The starting design is an 83-residue minibinder that lays its second and third helices against the target, an NADH:ubiquinone oxidoreductase 30kDa subunit domain-containing protein from a Candidatus Bathyarchaeota archaeon.

Target sequence: MKPMAGKTSLEEAVEKLKAGIGAENVLEVKYQPPRNVFVLVKTEKLKDAVSYIMKNLNYQYVITITGVDLIKQNQMEVIYHLTDYSNTISLRVRIPRDNPKVPTITDIIPGATLYEREVHDMFGIVFEGHPNLVKLLLPDGWPEDLHPLRKDVTVQQIRERLEEERKKGVRGI

Starting binder: SDLAALLRRVMKIIQGVPPKPDEDDKEEKVAQSMIEIMKLIQDDPGLSIETAMKLRRVVRAALKGGLDPDVAKSILSSVLKSS

Co-folded model of the target and the binder:
């Protein structure tokens, strides 16, 4: 398929996405050469955007899912890196940092299962509807409220908290 | 940011993971070392989100997947130079 003169295939993909989910729901577009675009959408359009990107643009593979702690804005960001094996659309959503929740995309892309678990481990973001949102990378016994990639959680605080948990396991000594 | 300094810090942490372990102590040490490196990558202002993503994958392979530290260093260097 030949691209139209003057537009890249990524530029065409973004124009189609805007048409498909409503341009008002696409909040920011940032091209990152050579073959990536970051697209921020309204969170309530996440699943519509993922479905459109997969079905209509043929970006059917999830490379990974990234969490970002935007602590200064009191928000979390989740980034879904979707590819058609030539280009990547990095789909971004932002949610409140307090009680952070997004819908799972595992019903659209089953391959997202482990990536959502990783983001949950590290940031405490709840993926609503996930079939088994249990710890993946953090070892058994890790405190459930300790999300180590949050910007207000330091390496020293992690060390001290884990030592406290070890002491709770020792009787009479 | 000084990418050579970042690479040196990352490799020091990777190479500091004990080779002989009680399995429980190793798993916790691996997790702490992985998290420490991920925070260094996350906090580096000179790294794009895409580059940081690639670096985290190599670090995970090195610490949890048994990737040879010298191979990990070569791949990490390559990712940093290409970004």

On helix 2, binder Ala31 rests on target Pro139, binder Ile35 on target Trp142 and Pro148, and binder Met38 on target Leu149. Helix 3 runs past target Phe38, His81, Ile63, Glu118 and Leu137. All structures and outcomes here come from computation, with nothing measured in the laboratory. Each mutant alters the best binder so far, the incumbent, and is compared with it.

Q: What is the predicted net effect of R60K on binding?

A: A predicted gain. Binder Arg60, on helix 3, forms a salt bridge with target Glu118. Lysine keeps that bridge and also packs against target Glu118 and Leu137, which suggests that its slimmer tip fits better while supplying the same charge. This mutant becomes the incumbent.

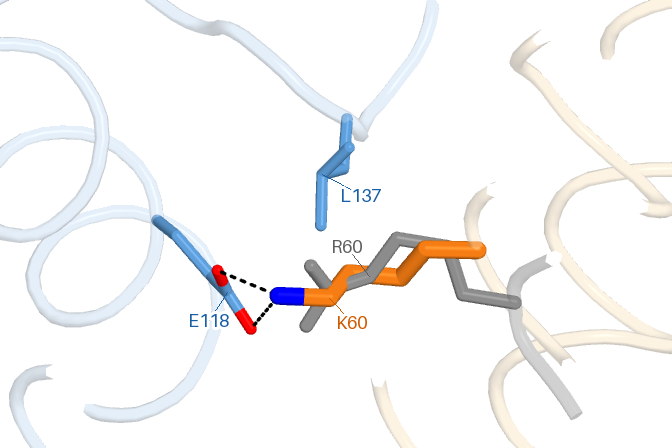
R60K beside target Glu118 and Leu137, with the old side chain gray, the new one orange and target residues blue. Only one of the repeated predictions is pictured each time, with dashes for its possible hydrogen bonds; a bond that most other predictions lack is treated as absent in the text.

Q: Is K64F expected to increase affinity for the target?

A: No; a decrease is expected. Binder Lys64, on helix 3, lies against target Leu137 and hydrogen-bonds to its backbone. Phenylalanine cannot make that bond and only grazes the leucine. Binder Met34 gains a contact with target Met122, apparently too little compensation in this design. The incumbent stays.

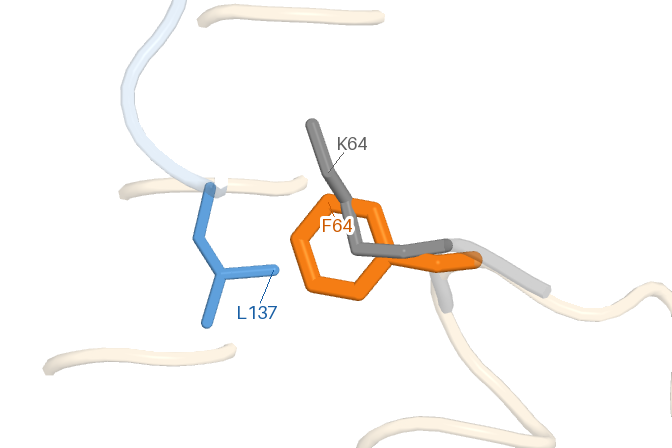
K64F beside target Leu137.

Q: Does the K64L mutant hold the target more tightly in the model?

A: Seemingly not; its predicted grip loosens. Leucine also gives up the hydrogen bond and scarcely reaches target Leu137. In this incumbent, neither hydrophobic replacement seems to pack well enough to stand in for binder Lys64, which is retained.

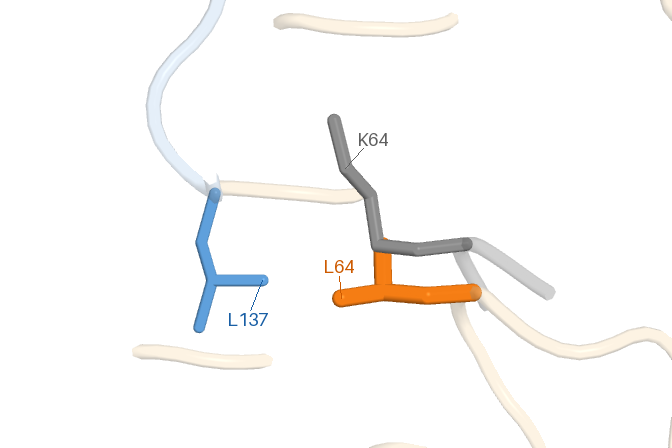
K64L beside target Leu137.

Q: What net effect does V58T have on computed binding?

A: Essentially none. Neither valine nor threonine at this helix 3 position keeps in contact with the target, which may explain the tolerance. Binder Glu27 picks up packing against target Pro139 without evident benefit, and the incumbent stands.

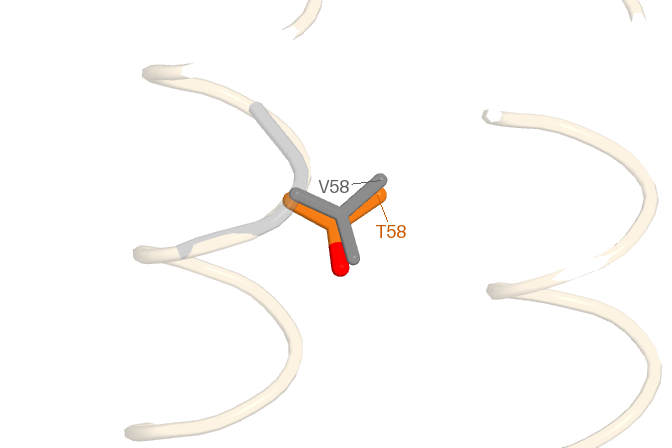
V58T, with no target residue near enough to be drawn.

Q: Should K60G be expected to raise affinity?

A: No; a large decrease is expected. Glycine removes both the salt bridge to target Glu118 and the packing around it. Target Leu137 also loses its contacts with binder Met34 and Lys64, although binder Met38 gains one with target Met122. The lysine plausibly steadies this whole patch, and glycine may weaken the helix too. Binder Lys60 stays.

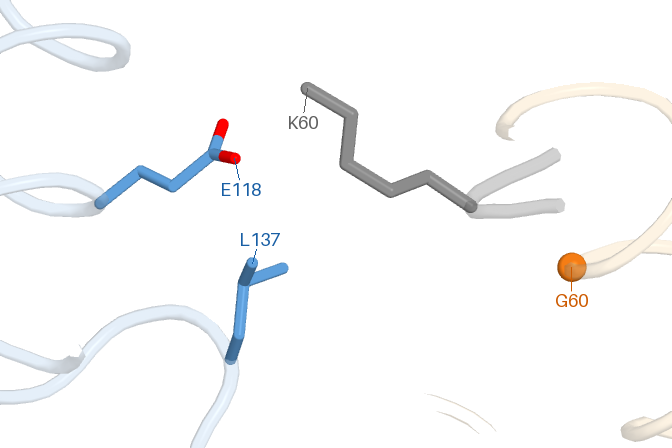
K60G with target Glu118 and Leu137.

Q: Is the A31H mutant predicted to grip the target more firmly?

A: Seemingly not; its modelled grip loosens greatly. Binder Ala31 sits against target Pro139, whereas the histidine mutant cannot be placed on the target with confidence. The site may prefer a small nonpolar side chain, but there are no reliable new contacts to confirm this. The mutation is dropped.

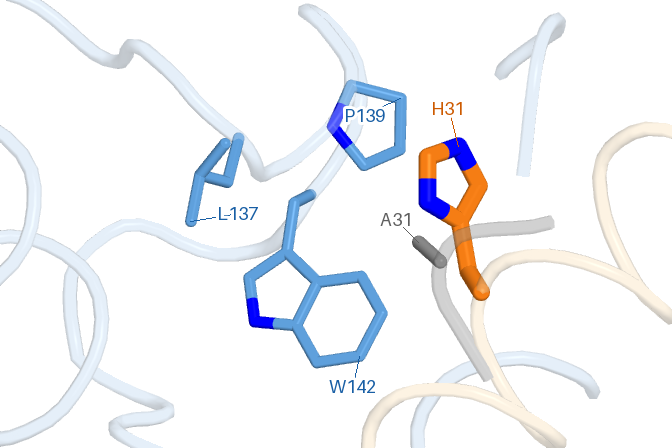
A31H with target Leu137, Pro139 and Trp142.

Q: How does predicted binding change overall with I35M+M38V+I49Q?

A: A large net loss is predicted. In the incumbent, binder Ile35 and Met38 cover target Trp142, Pro148 and Leu149, while binder Ile49 meets target Phe38. The mutant has no dependable binding arrangement. Disturbed hydrophobic packing is a reasonable guess, but no single mutation can be blamed, and none is kept.

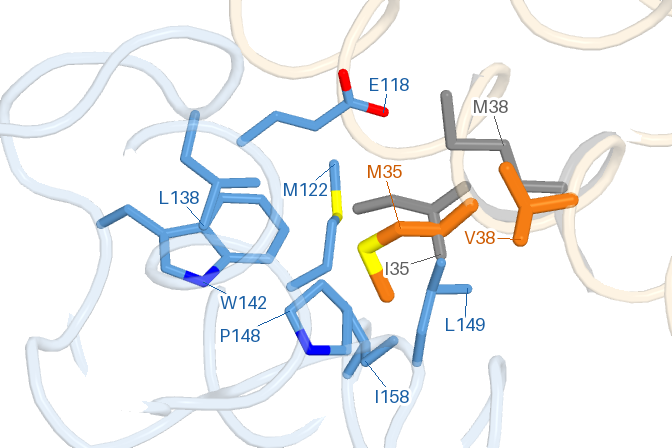
I35M+M38V, with the mutant laid onto the incumbent's pose, near target residues including Trp142, Pro148 and Leu149.

Q: Is higher affinity expected from Q32T+R56Q+R57M?

A: No; little change is expected. Binder Gln32, on helix 2, packs against target Leu162, while the shorter threonine only brushes that residue and target Trp142. Binder position 56 has no lasting contact either way. Binder Met57 trades arginine's faint touch on target Ile63 for packing against target Thr64. Elsewhere, binder Glu27 meets target Pro139 and binder Glu36 forms a salt bridge with target Arg159. Gains and losses may cancel, and the incumbent remains.

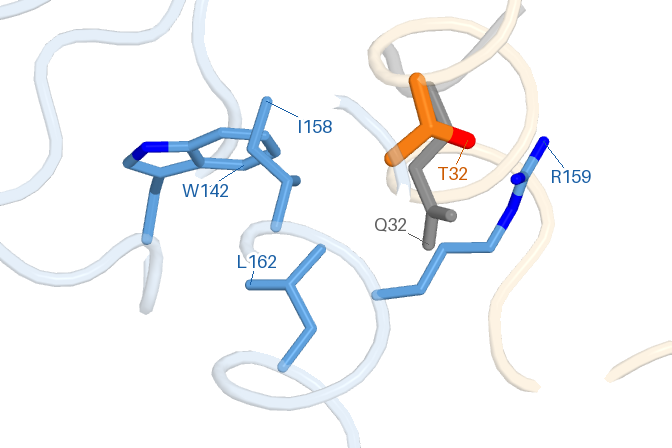
Q32T with target Trp142, Ile158, Arg159 and Leu162.

Q: Does the Q32M+Q42R+M53I mutant hold on more tightly in the model?

A: Seemingly yes; its predicted grip tightens. Binder Met32 lies against target Ile158, whereas glutamine lay against target Leu162. Binder Arg42, on helix 2, keeps the hydrogen bond to the backbone of target Leu149 but gives up packing with target Lys151. On helix 3, binder Ile53 retains methionine's contacts with target Thr64 and His81 and adds target Ile63. Binder Ile49 also reaches target His81, and binder Glu27 reaches target Pro139. Better hydrophobic fit may be responsible, though the credit cannot be divided among the mutations. All three pass into the new incumbent.

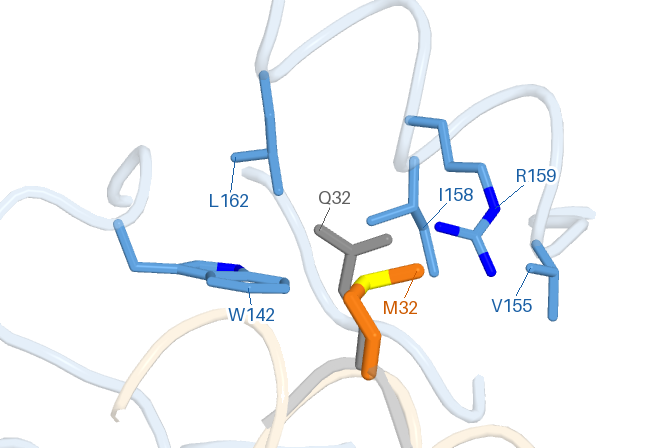
Q32M among target Trp142, Val155, Ile158, Arg159 and Leu162.

Q: What is the computed net effect of R56K on binding?

A: No net effect is predicted. In the new incumbent, binder Arg56 on helix 3 forms a salt bridge with target Glu118. Lysine loses it and merely skims target Thr66. The bridge may be dispensable because binder Lys60 already pairs with that glutamate. The incumbent stays.

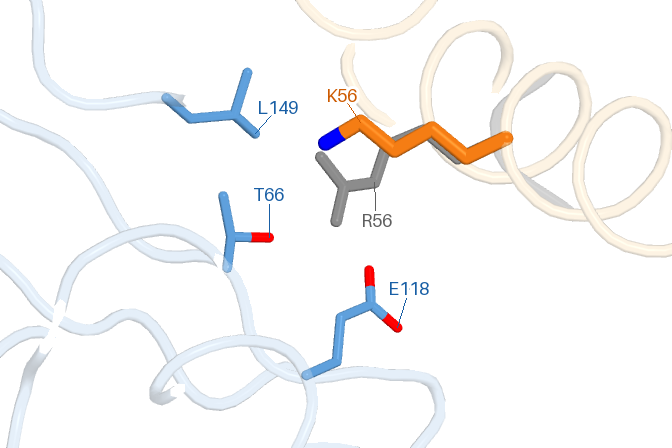
R56K with target Thr66, Glu118 and Leu149.

Q: Is K64F expected to increase the affinity of the present incumbent?

A: No; no real change is expected. The hydrogen bond to the backbone of target Leu137 goes, but this time the ring packs against that leucine, perhaps explaining why the earlier penalty disappears. Binder Met34 gains target Met122, while binder Glu27 and Ala31 lose target Pro139. The mutation is not kept, but it shows that an outcome can depend on the surrounding sequence.

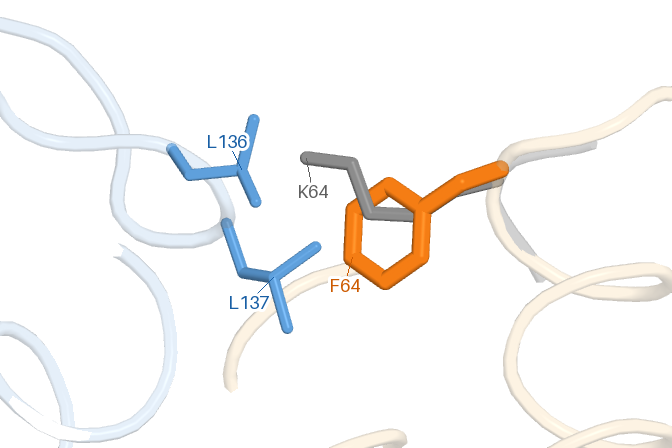
K64F with target Leu136 and Leu137.

Q: Does E28Q give a tighter modelled hold on the target?

A: Seemingly not; the predicted grip stays similar. Binder Glu28, on helix 2, rests on target Leu162 and forms a salt bridge with target Arg166. Glutamine, similar in shape but neutral, keeps only the packing, so the charge pair appears to add little. The incumbent is unchanged.

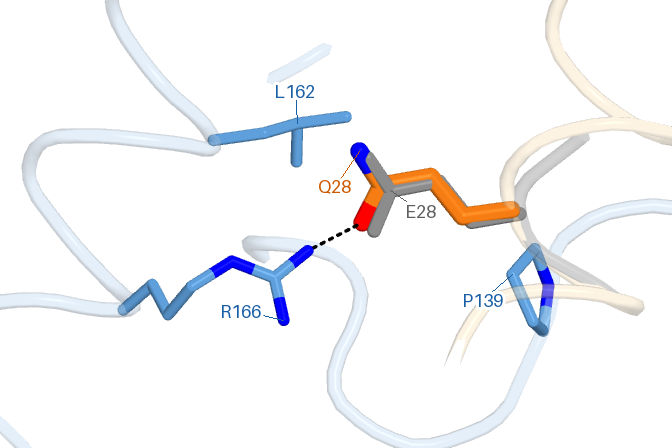
E28Q with target Pro139, Leu162 and Arg166.

Q: What does R56M do to predicted binding overall?

A: It has about no net effect. Methionine gives up the salt bridge to target Glu118 and finds no stable partner. Binder Lys60 also loses its packing against that glutamate, though not its salt bridge, and binder Lys64 loses its hydrogen bond to target Leu137. A charge at binder position 56 again looks optional. The incumbent stands.

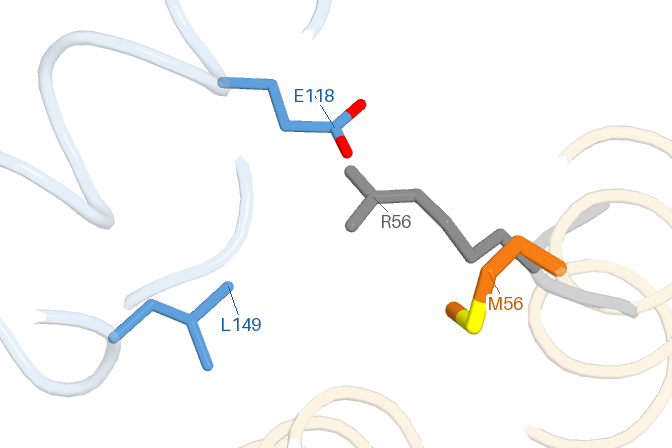
R56M with target Glu118 and Leu149.

Q: Is A31W expected to improve affinity?

A: No; a decrease is expected. Tryptophan keeps alanine's contact with target Pro139 and adds target Trp142 and Leu162. However, binder Glu28 loses target Leu162, and binder Lys64 loses both its bond and its packing with target Leu137. The bulky ring probably makes its own contacts at its neighbours' expense. Binder Ala31 stays.

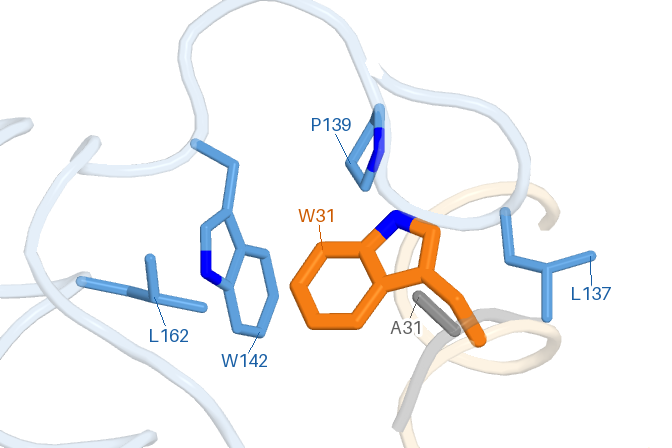
A31W with target Leu137, Pro139, Trp142 and Leu162.

Q: Is the D25R+K64F+D68S mutant predicted to cling more tightly?

A: Seemingly not; its computed grip is much the same. Binder Asp25, on helix 2, has no persistent contact in the incumbent. Arginine there touches target Arg166, but brings two positive charges together. Binder Phe64 again packs against target Leu137 without the hydrogen bond, and binder loop position 68 has no regular partner before or after. Binder Met34 gains target Met122 as binder Glu27 loses target Pro139. The effects may be small or offsetting, and none of the mutations is carried forward.

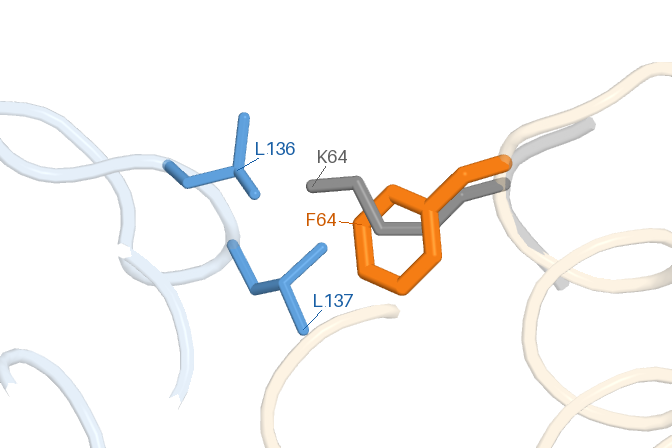
K64F with target Leu136 and Leu137.

Q: What net change in binding is predicted for I49D?

A: Practically none. Binder Ile49 touches target Phe38 and His81. Aspartate keeps only the former, and binder Ile53 loses target Ile63. The contacts do not explain why less packing and a charge beside an aromatic ring cost so little. The incumbent remains.

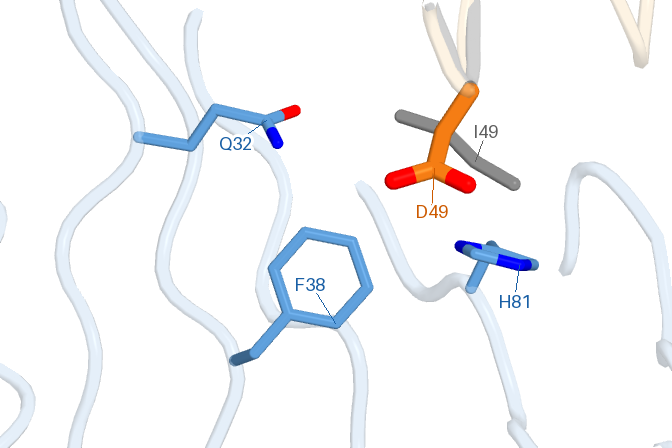
I49D with target Gln32, Phe38 and His81.

Q: Is an increase in affinity expected from M34Y?

A: No; it is expected to stay about level. Binder Met34, on helix 2, leans on target Leu137. Tyrosine keeps this contact, adds target Met122 and hydrogen-bonds to target Glu118. Binder Lys39 gains packing with target Leu149, and binder Arg57 a hydrogen bond to target Tyr115. Against that, binder Glu27, Ile53 and Lys60 lose packing with target Pro139, Ile63 and Glu118, respectively. The exchange appears even, and the mutation is not adopted.

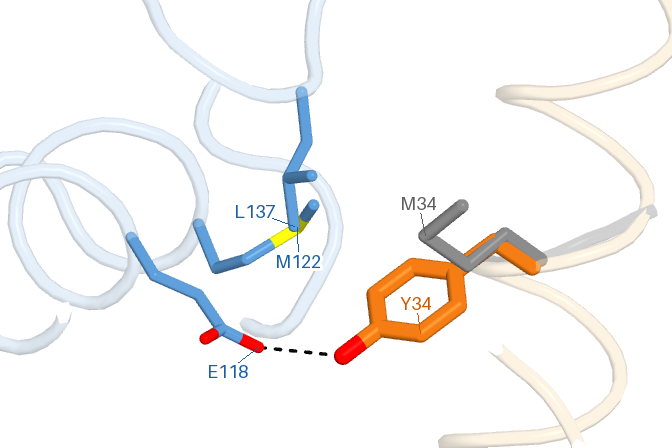
M34Y with target Glu118, Met122 and Leu137.

The best design overall carries Q32M+Q42R+M53I+R60K. It is predicted to bind far better than the starting design, and its interface is modelled with confidence.

Final binder: SDLAALLRRVMKIIQGVPPKPDEDDKEEKVAMSMIEIMKLIRDDPGLSIETAIKLRRVVKAALKGGLDPDVAKSILSSVLKSS

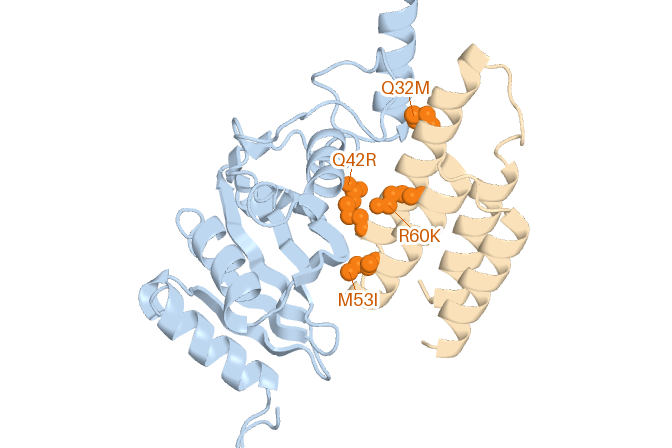
The whole final complex, with the target pale blue, the binder pale orange and side chains that differ from the start as orange spheres.

The predictions favor a binder whose helix 2 presents a closely fitted nonpolar face: small Ala31 against target Pro139, Ile35 against target Trp142 and Pro148, and Met38 against target Met122 and Leu149. Beside these, binder Lys39 and Arg42 donate hydrogen bonds to the target backbone. On helix 3, they favor lysine at position 60, ahead of arginine and far ahead of glycine, to pair with target Glu118. Binder Met32, Arg42 and Ile53 are favored as a set, with the methionine on target Ile158 and the isoleucine on target Ile63, Thr64 and His81. Lysine is the safest choice tested at binder position 64, beside target Leu137, although phenylalanine matches it once that set is present.

Binder positions 28, 34, 49, 56 and 58 tolerate the single mutations tried, without predicted gain. The changes to avoid, on these predictions, are placing a bulky ring at binder position 31, stripping the side chain from position 60, and making the combined change I35M+M38V+I49Q.